# Nanobody designs against a BART domain-containing protein from Bacteroidota

Target sequence: MIVVKVTYSVHDDYVHMNKKMIESFLKDFRKLDGTQFLYTILQGGESNTFVHISQYKNKEIQDQLLRIPSFVLFQEQRDKNLAVEPKIEFMNFIGSSNDPF

Starting nanobody (both chains numbered sequentially): EVQLVESGGGLVQAGGFLRLSCELRGSVFSAYGMAWFRQAPGKEREFVAGMFFDAIYAEFVKGRFTISRDNAKSTVYLQMSSLKPEDTAIYFCARSRSYYSVSPTTDYAYWGRGTQVTVSS

Predicted starting complex, target first:
Amino acid sequence: MIVVKVTYSVHDDYVHMNKKMIESFLKDFRKLDGTQFLYTILQGGESNTFVHISQYKNKEIQDQLLRIPSFVLFQEQRDKNLAVEPKIEFMNFIGSSNDPF
Amino acid sequence: EVQLVESGGGLVQAGGFLRLSCELRGSVFSAYGMAWFRQAPGKEREFVAGMFFDAIYAEFVKGRFTISRDNAKSTVYLQMSSLKPEDTAIYFCARSRSYYSVSPTTDYAYWGRGTQVTVSS
């Protein structure tokens, strides 16, 4: 299992569009086999800060998601609108409670 | 505009040393995987080394080359030692399309124009 945490901030005037781009690529991610990955996006205490936590069964599944055109477009636009450069952390999975909301 | 500018190539005798540099201009550097490829005349471009946090090397490198990066300078380096005539090629710098991705098969979005390395016997 591969686990990645990405933390970044966008300019305040881009926050709305960043959420729109996220909704767009999530629609495409939902067409994939959801048993192979989990992609979670959180907004931080500051409204312009975002945290992406992604979990992939393996490298091949990760590469598949990273190549999706809507995700590629999201990254290209985010890069032009960064207020704080991304912090990337590779993590080891310990466990989850399997809780539904 | 995103640009990759390689330098440090040249002519060297077998057994010699070179240090290649590649500066990324016009984009975020620290979040991306960086790689070196090479292409000899009449051959396909081949992966040499890549790095995000950790380094990955092609098998033919066999400990002779070291990739490193300096995020403050937006620069990736290839320290080449024990050079052989078969290392003669144009060396290209590349940046991954996606954050942190780096491997021989990663999709690389941006490429430098290359720097010539020539190793004489």

All structures and binding outcomes here were predicted by computer, not measured.

## Ser30Tyr and Tyr99Met

Ser30Tyr with Tyr99Met yielded a binder predicted to grip the target far less firmly than the starting design. In CDR1, Ser30 had hydrogen-bonded to target Glu85. In CDR3, Tyr99 had lain against target Arg78, Asp79, Pro86 and Ile88 and hydrogen-bonded to Asp79. No reliable pose emerged, and either change could have been responsible.

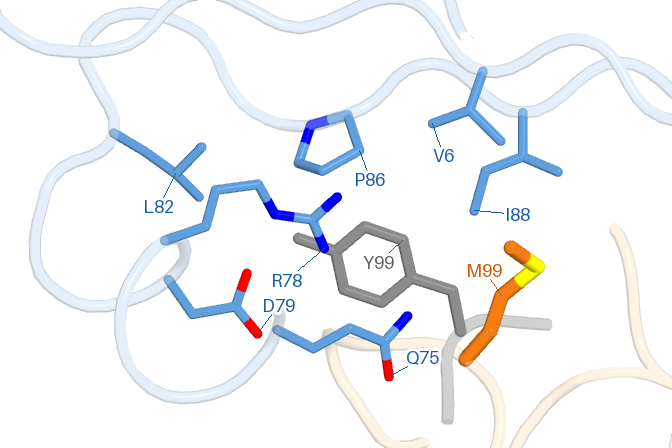
Tyr99Met (old side chain gray, new orange) with target residues in blue, including Arg78, Asp79, Pro86 and Ile88. Each close-up shows one of several predicted models, with close polar atoms joined by dashes; a bond that most other predictions lack is treated as absent in the text.

## Ser30Pro and Arg97Gln

Ser30Pro with Arg97Gln was predicted to reduce affinity relative to the starting design. Pro30 still touched target Glu85 but lacked serine's hydrogen-bonding hydroxyl, a possible cause. In CDR3, Gln97 met target Val72 as arginine had.

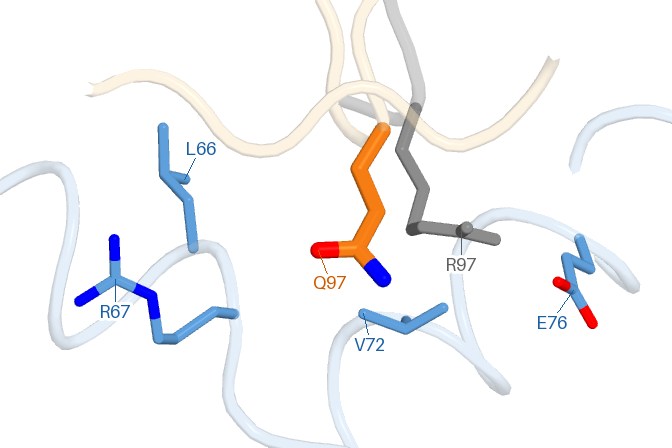
Arg97Gln with target Leu66, Arg67, Val72 and Glu76.

## Tyr32Ser

Under Tyr32Ser, predicted affinity fell sharply, and the binder could not be placed reliably. Tyr32 in CDR1 had rested against target Asp79 and hydrogen-bonded to it. Serine retained a hydroxyl but probably lacked the necessary reach and surface.

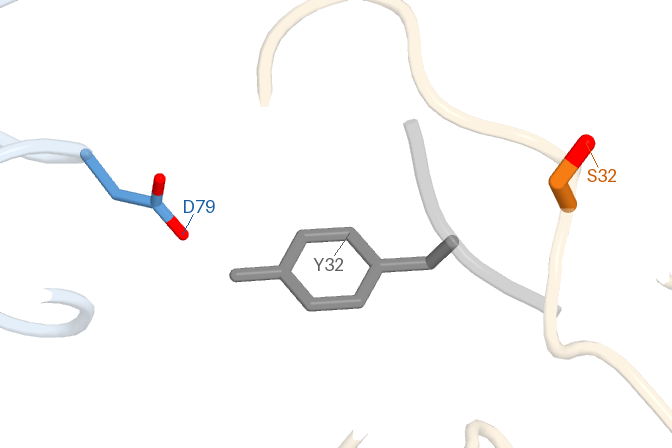
Tyr32Ser overlaid on the earlier pose, with target Asp79.

## Ala31Pro and Phe53Ser

Ala31Pro with Phe53Ser gave a much weaker predicted grip and an uncertain pose. Ala31 had only grazed target Pro86 and Ile88, while Phe53 in CDR2 had covered the target's hydrophobic strand residues Ile88 and Phe90. Losing that ring or constraining CDR1 with proline could each explain the result.

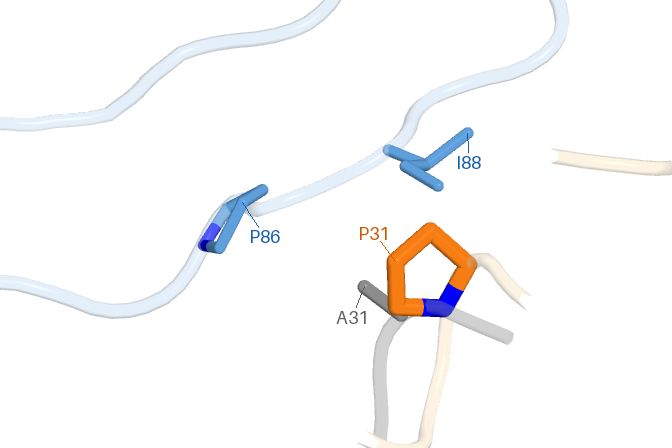
Ala31Pro with target Pro86 and Ile88.

## Tyr32His

Tyr32His was predicted to reduce affinity greatly, leaving no dependable pose. Histidine is aromatic and can hydrogen-bond, but, like serine, it was probably too short to replace tyrosine at target Asp79.

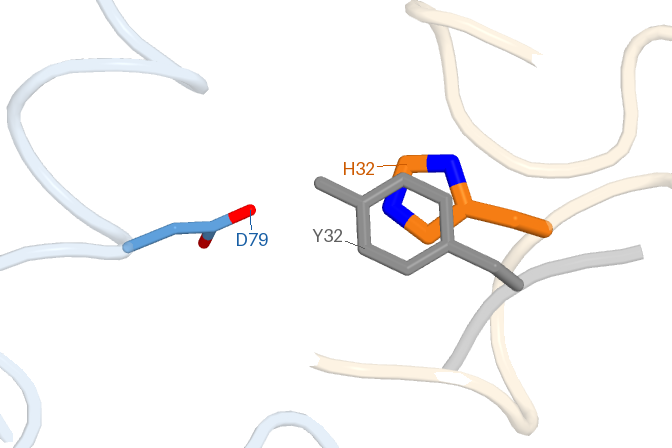
Tyr32His with target Asp79.

## Val28Glu

Under Val28Glu, computed affinity dropped steeply and the binding position became uncertain. Val28 in CDR1 had lightly brushed target Asp79, Leu82 and Pro86. A carboxylate there may have been repelled by the target's acidic Asp79 and Glu85.

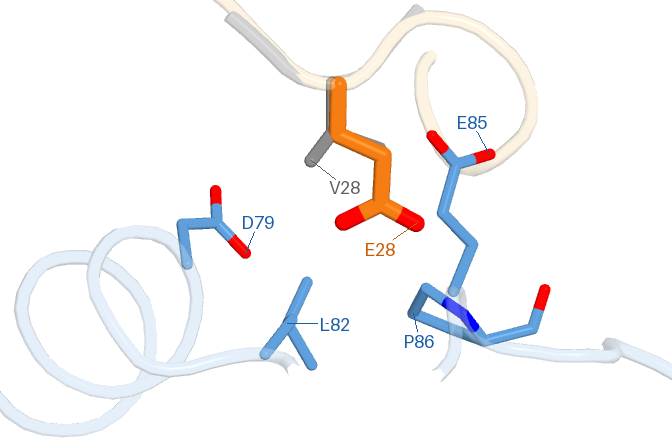
Val28Glu overlaid on the earlier pose, with target Asp79, Leu82, Glu85 and Pro86.

## Tyr99Arg and Thr105Lys

Tyr99Arg with Thr105Lys produced a binder expected to hold the target far less firmly, with no trustworthy pose. Tyr99's ring was removed again, and Thr105, whose backbone had hydrogen-bonded to target Arg67, became positively charged. Repulsion from target Arg78 or Arg67 may have contributed.

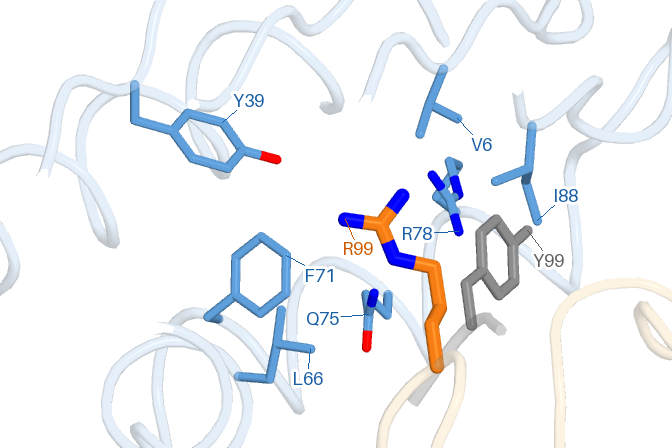
Tyr99Arg with target residues including Leu66, Gln75, Arg78 and Ile88.

## Arg97Leu

Arg97Leu was predicted to enhance affinity greatly over the starting design and became the working design. Leu97 kept arginine's contact with target Val72, added one with Arg67, and hydrogen-bonded through its backbone to Gln75. The binder's Tyr32 and the backbone of Tyr99 also gained hydrogen bonds to target Gln75, although Thr105 lost its bond to Arg67. Leucine probably suited this nonpolar spot and relieved repulsion from target Arg67.

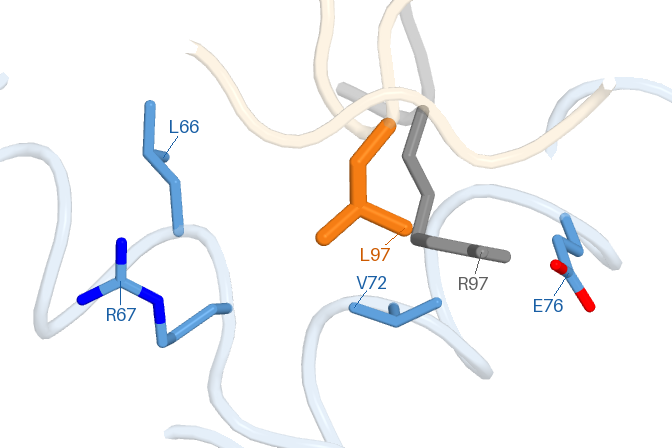
Arg97Leu with target Leu66, Arg67, Val72 and Glu76.

## Ser30Tyr and Tyr32Glu

Under Ser30Tyr and Tyr32Glu, predicted affinity fell far below that of the working design, and no convincing pose remained. Ser30 had bonded to target Glu85, and Tyr32 to both Gln75 and Asp79. Glutamate facing Asp79 was plausibly unfavorable, though its effect was not isolated.

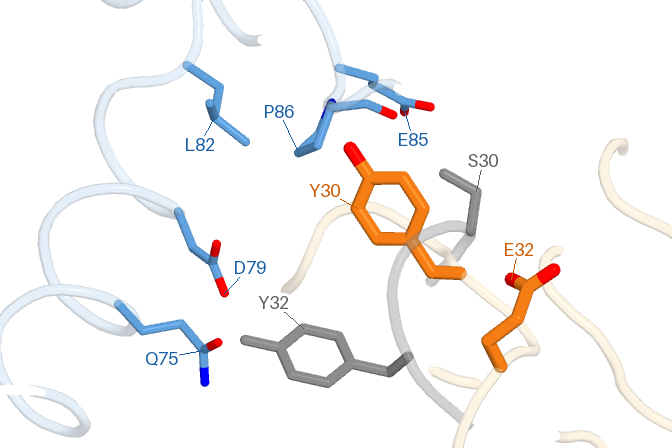
Tyr32Glu and Ser30Tyr overlaid on the earlier pose, with target Gln75, Asp79 and Glu85.

## Val28Leu and Ser101Lys

Val28Leu with Ser101Lys yielded a firmer predicted grip, and both were carried forward. Val28 had by now rested against target Asp79 and Leu82; Leu28 met Asp79, Glu85 and Pro86. Ser101 in CDR3 had scarcely reached target Lys59 and Asp63, whereas Lys101 formed a salt bridge with Asp63, hydrogen-bonded to Gln62 and lay along Leu66. These gains apparently outweighed lost packing of Tyr32 against target Asp79 and Tyr100 against target Leu66, but neither change could be credited alone.

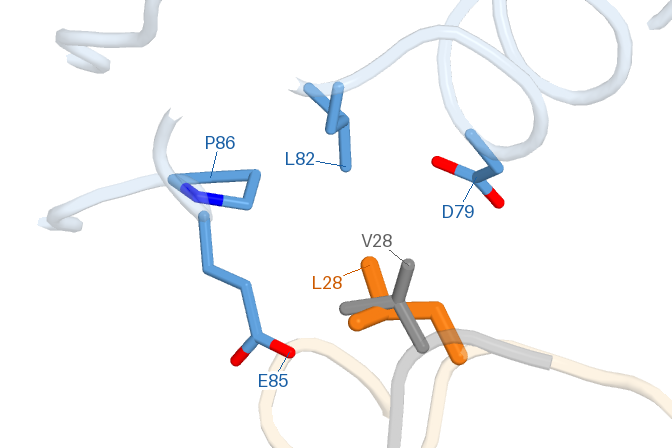
Val28Leu with target Asp79, Leu82, Glu85 and Pro86.

## Leu97Ile and Ser98Lys

Leu97Ile with Ser98Lys was predicted to reduce affinity severely, and the pose was unresolved. Ser98 had sat against target Leu66 and hydrogen-bonded to its backbone. Lysine may have been too large there, or isoleucine may have fitted target Arg67 and Val72 less well than leucine.

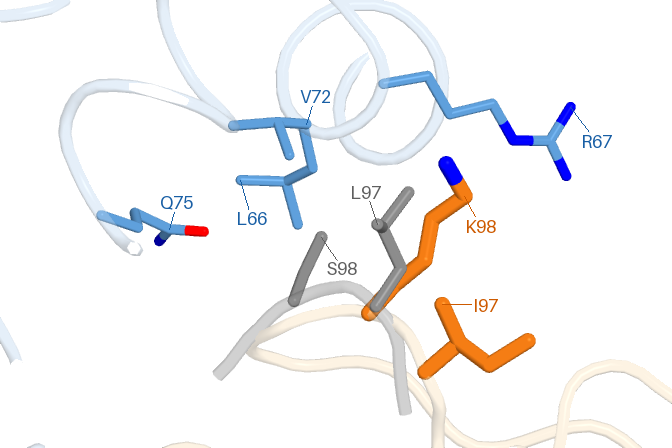
Ser98Lys and Leu97Ile with target Leu66, Arg67, Val72 and Gln75.

## Leu97Val and Asp107Ala

Under Leu97Val and Asp107Ala, modelled affinity went down. The shorter Val97 kept target Val72 and Gln75 but no longer reached Arg67. In CDR3, Ala107 merely touched target Arg67, where aspartate had formed a salt bridge. Ser98 also lost its bond to target Leu66, while Tyr100 regained contact there. Weaker engagement of Arg67 was a plausible cause.

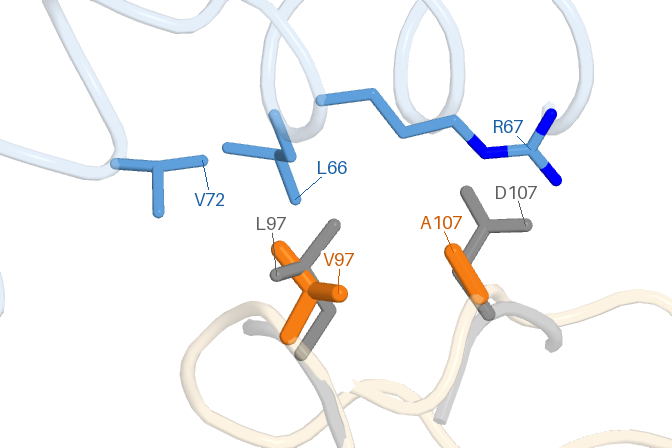
Leu97Val and Asp107Ala with target Leu66, Arg67 and Val72.

## Phe53Tyr and Ser98Ala

Phe53Tyr with Ser98Ala gave a binder predicted to grip more firmly, and both entered the working design. Phe53 had by then contacted only target Phe90; Tyr53 covered Ile88 too and hydrogen-bonded to its backbone, presumably through the added hydroxyl. Ala98 stayed against target Leu66 without serine's hydrogen bond, suggesting that bond was dispensable. The two contributions were not separated.

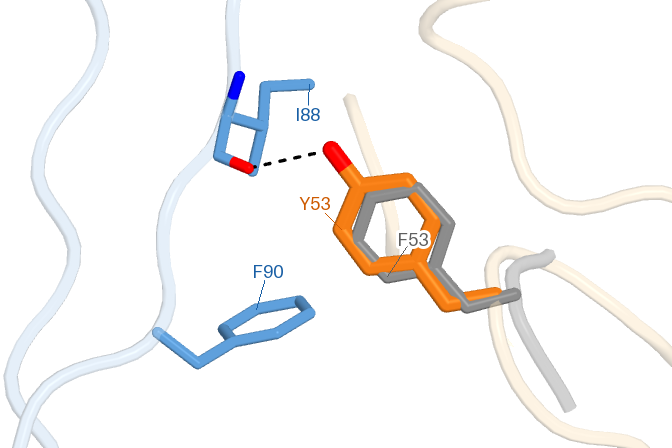
Phe53Tyr with target Ile88 and Phe90.

## Ser30Tyr and Ala98Arg

Ser30Tyr with Ala98Arg was predicted to weaken binding greatly, without a credible pose. Bulky side chains replaced small ones facing target Glu85 and Leu66, respectively. Crowding was possible at either site, but Ser30Tyr was never tested alone.

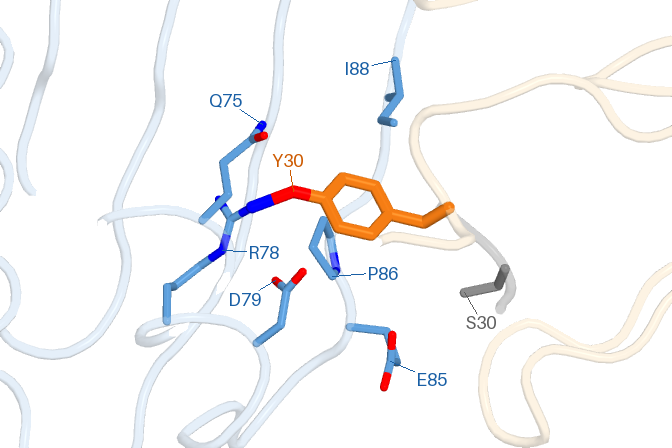
Ser30Tyr with target residues including Asp79, Glu85 and Pro86.

## Tyr99Ile and Tyr100Asn

Under Tyr99Ile and Tyr100Asn, predicted affinity declined steeply. Ile99 retained target Pro86, Ile88 and its backbone bond to Gln75, but lost Arg78 and Asp79. Asn100 kept the hydrogen bond to target Gln62 and touched Leu66, yet gave up tyrosine's contacts with Val4, Ile88 and Phe90. A new contact between Ala31 and target Pro86 apparently could not offset the loss of these aromatic surfaces.

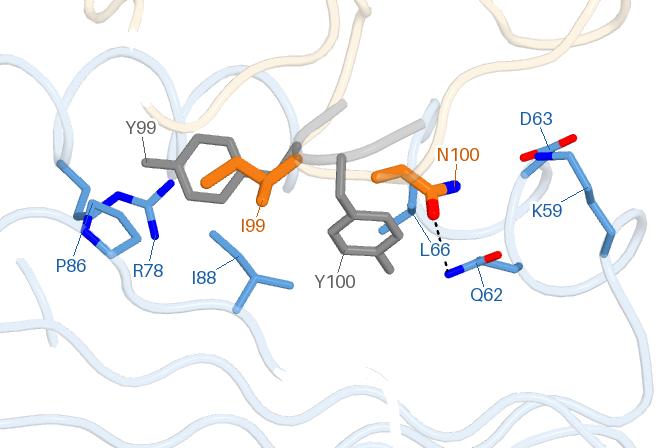
Tyr99Ile and Tyr100Asn with target residues including Gln62, Leu66, Arg78 and Ile88.

## Leu97Thr and Lys101Arg

Leu97Thr with Lys101Arg yielded a looser predicted grip than the working design. Thr97, like valine, kept target Val72 and Gln75 but lost Arg67. Arg101 preserved the salt bridge to target Asp63 but not the hydrogen bond to Gln62. Either loss may have mattered, despite a new bond from Thr106 to target Asp63.

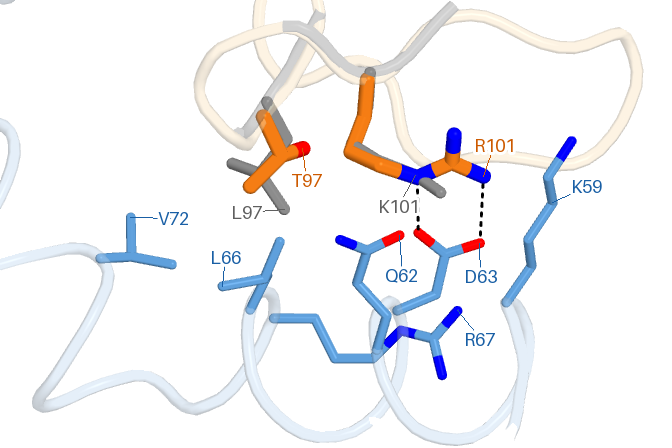
Lys101Arg and Leu97Thr with target residues including Gln62, Asp63, Arg67 and Val72.

## Final design and target preferences

The best design combined Val28Leu, Phe53Tyr, Arg97Leu, Ser98Ala and Ser101Lys. Its interface was modelled confidently, and its predicted binding far exceeded that of the starting nanobody.

Final sequence: EVQLVESGGGLVQAGGFLRLSCELRGSLFSAYGMAWFRQAPGKEREFVAGMFYDAIYAEFVKGRFTISRDNAKSTVYLQMSSLKPEDTAIYFCARSLAYYKVSPTTDYAYWGRGTQVTVSS

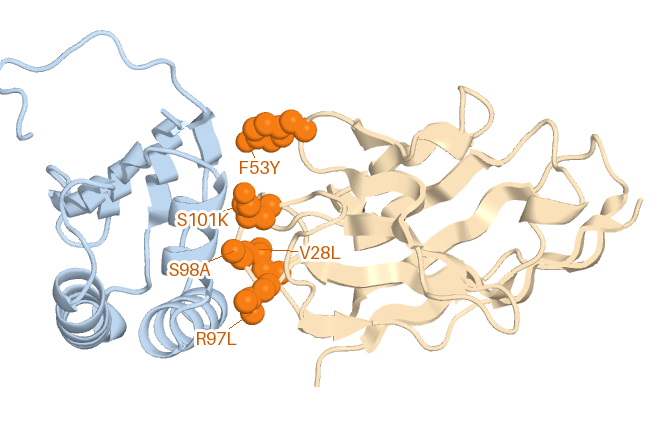
The final complex, with the target pale blue, the binder pale orange and changed side chains as orange spheres.

The predictions favored aromatic binder residues over the target's hydrophobic strands: Phe52 and Tyr53 on Ile88 and Phe90, with Tyr100 also reaching Val4. Along the target's helices, they favored Tyr32 and Tyr99 bonding to Gln75 and Asp79, leucine at 97 against Arg67 and Val72, and a small residue at 98 beside Leu66. Binder Lys101 and Asp107 complemented the charges of target Asp63 and Arg67, while Leu28 and Ser30 met the target loop around Glu85.

Single changes argued against glutamate at binder position 28, shorter replacements for Tyr32, and arginine at 97. Paired changes suggested, less certainly, avoiding bulk at 30 and 98, β-branched residues at 97, and loss of the rings at 53, 99 and 100.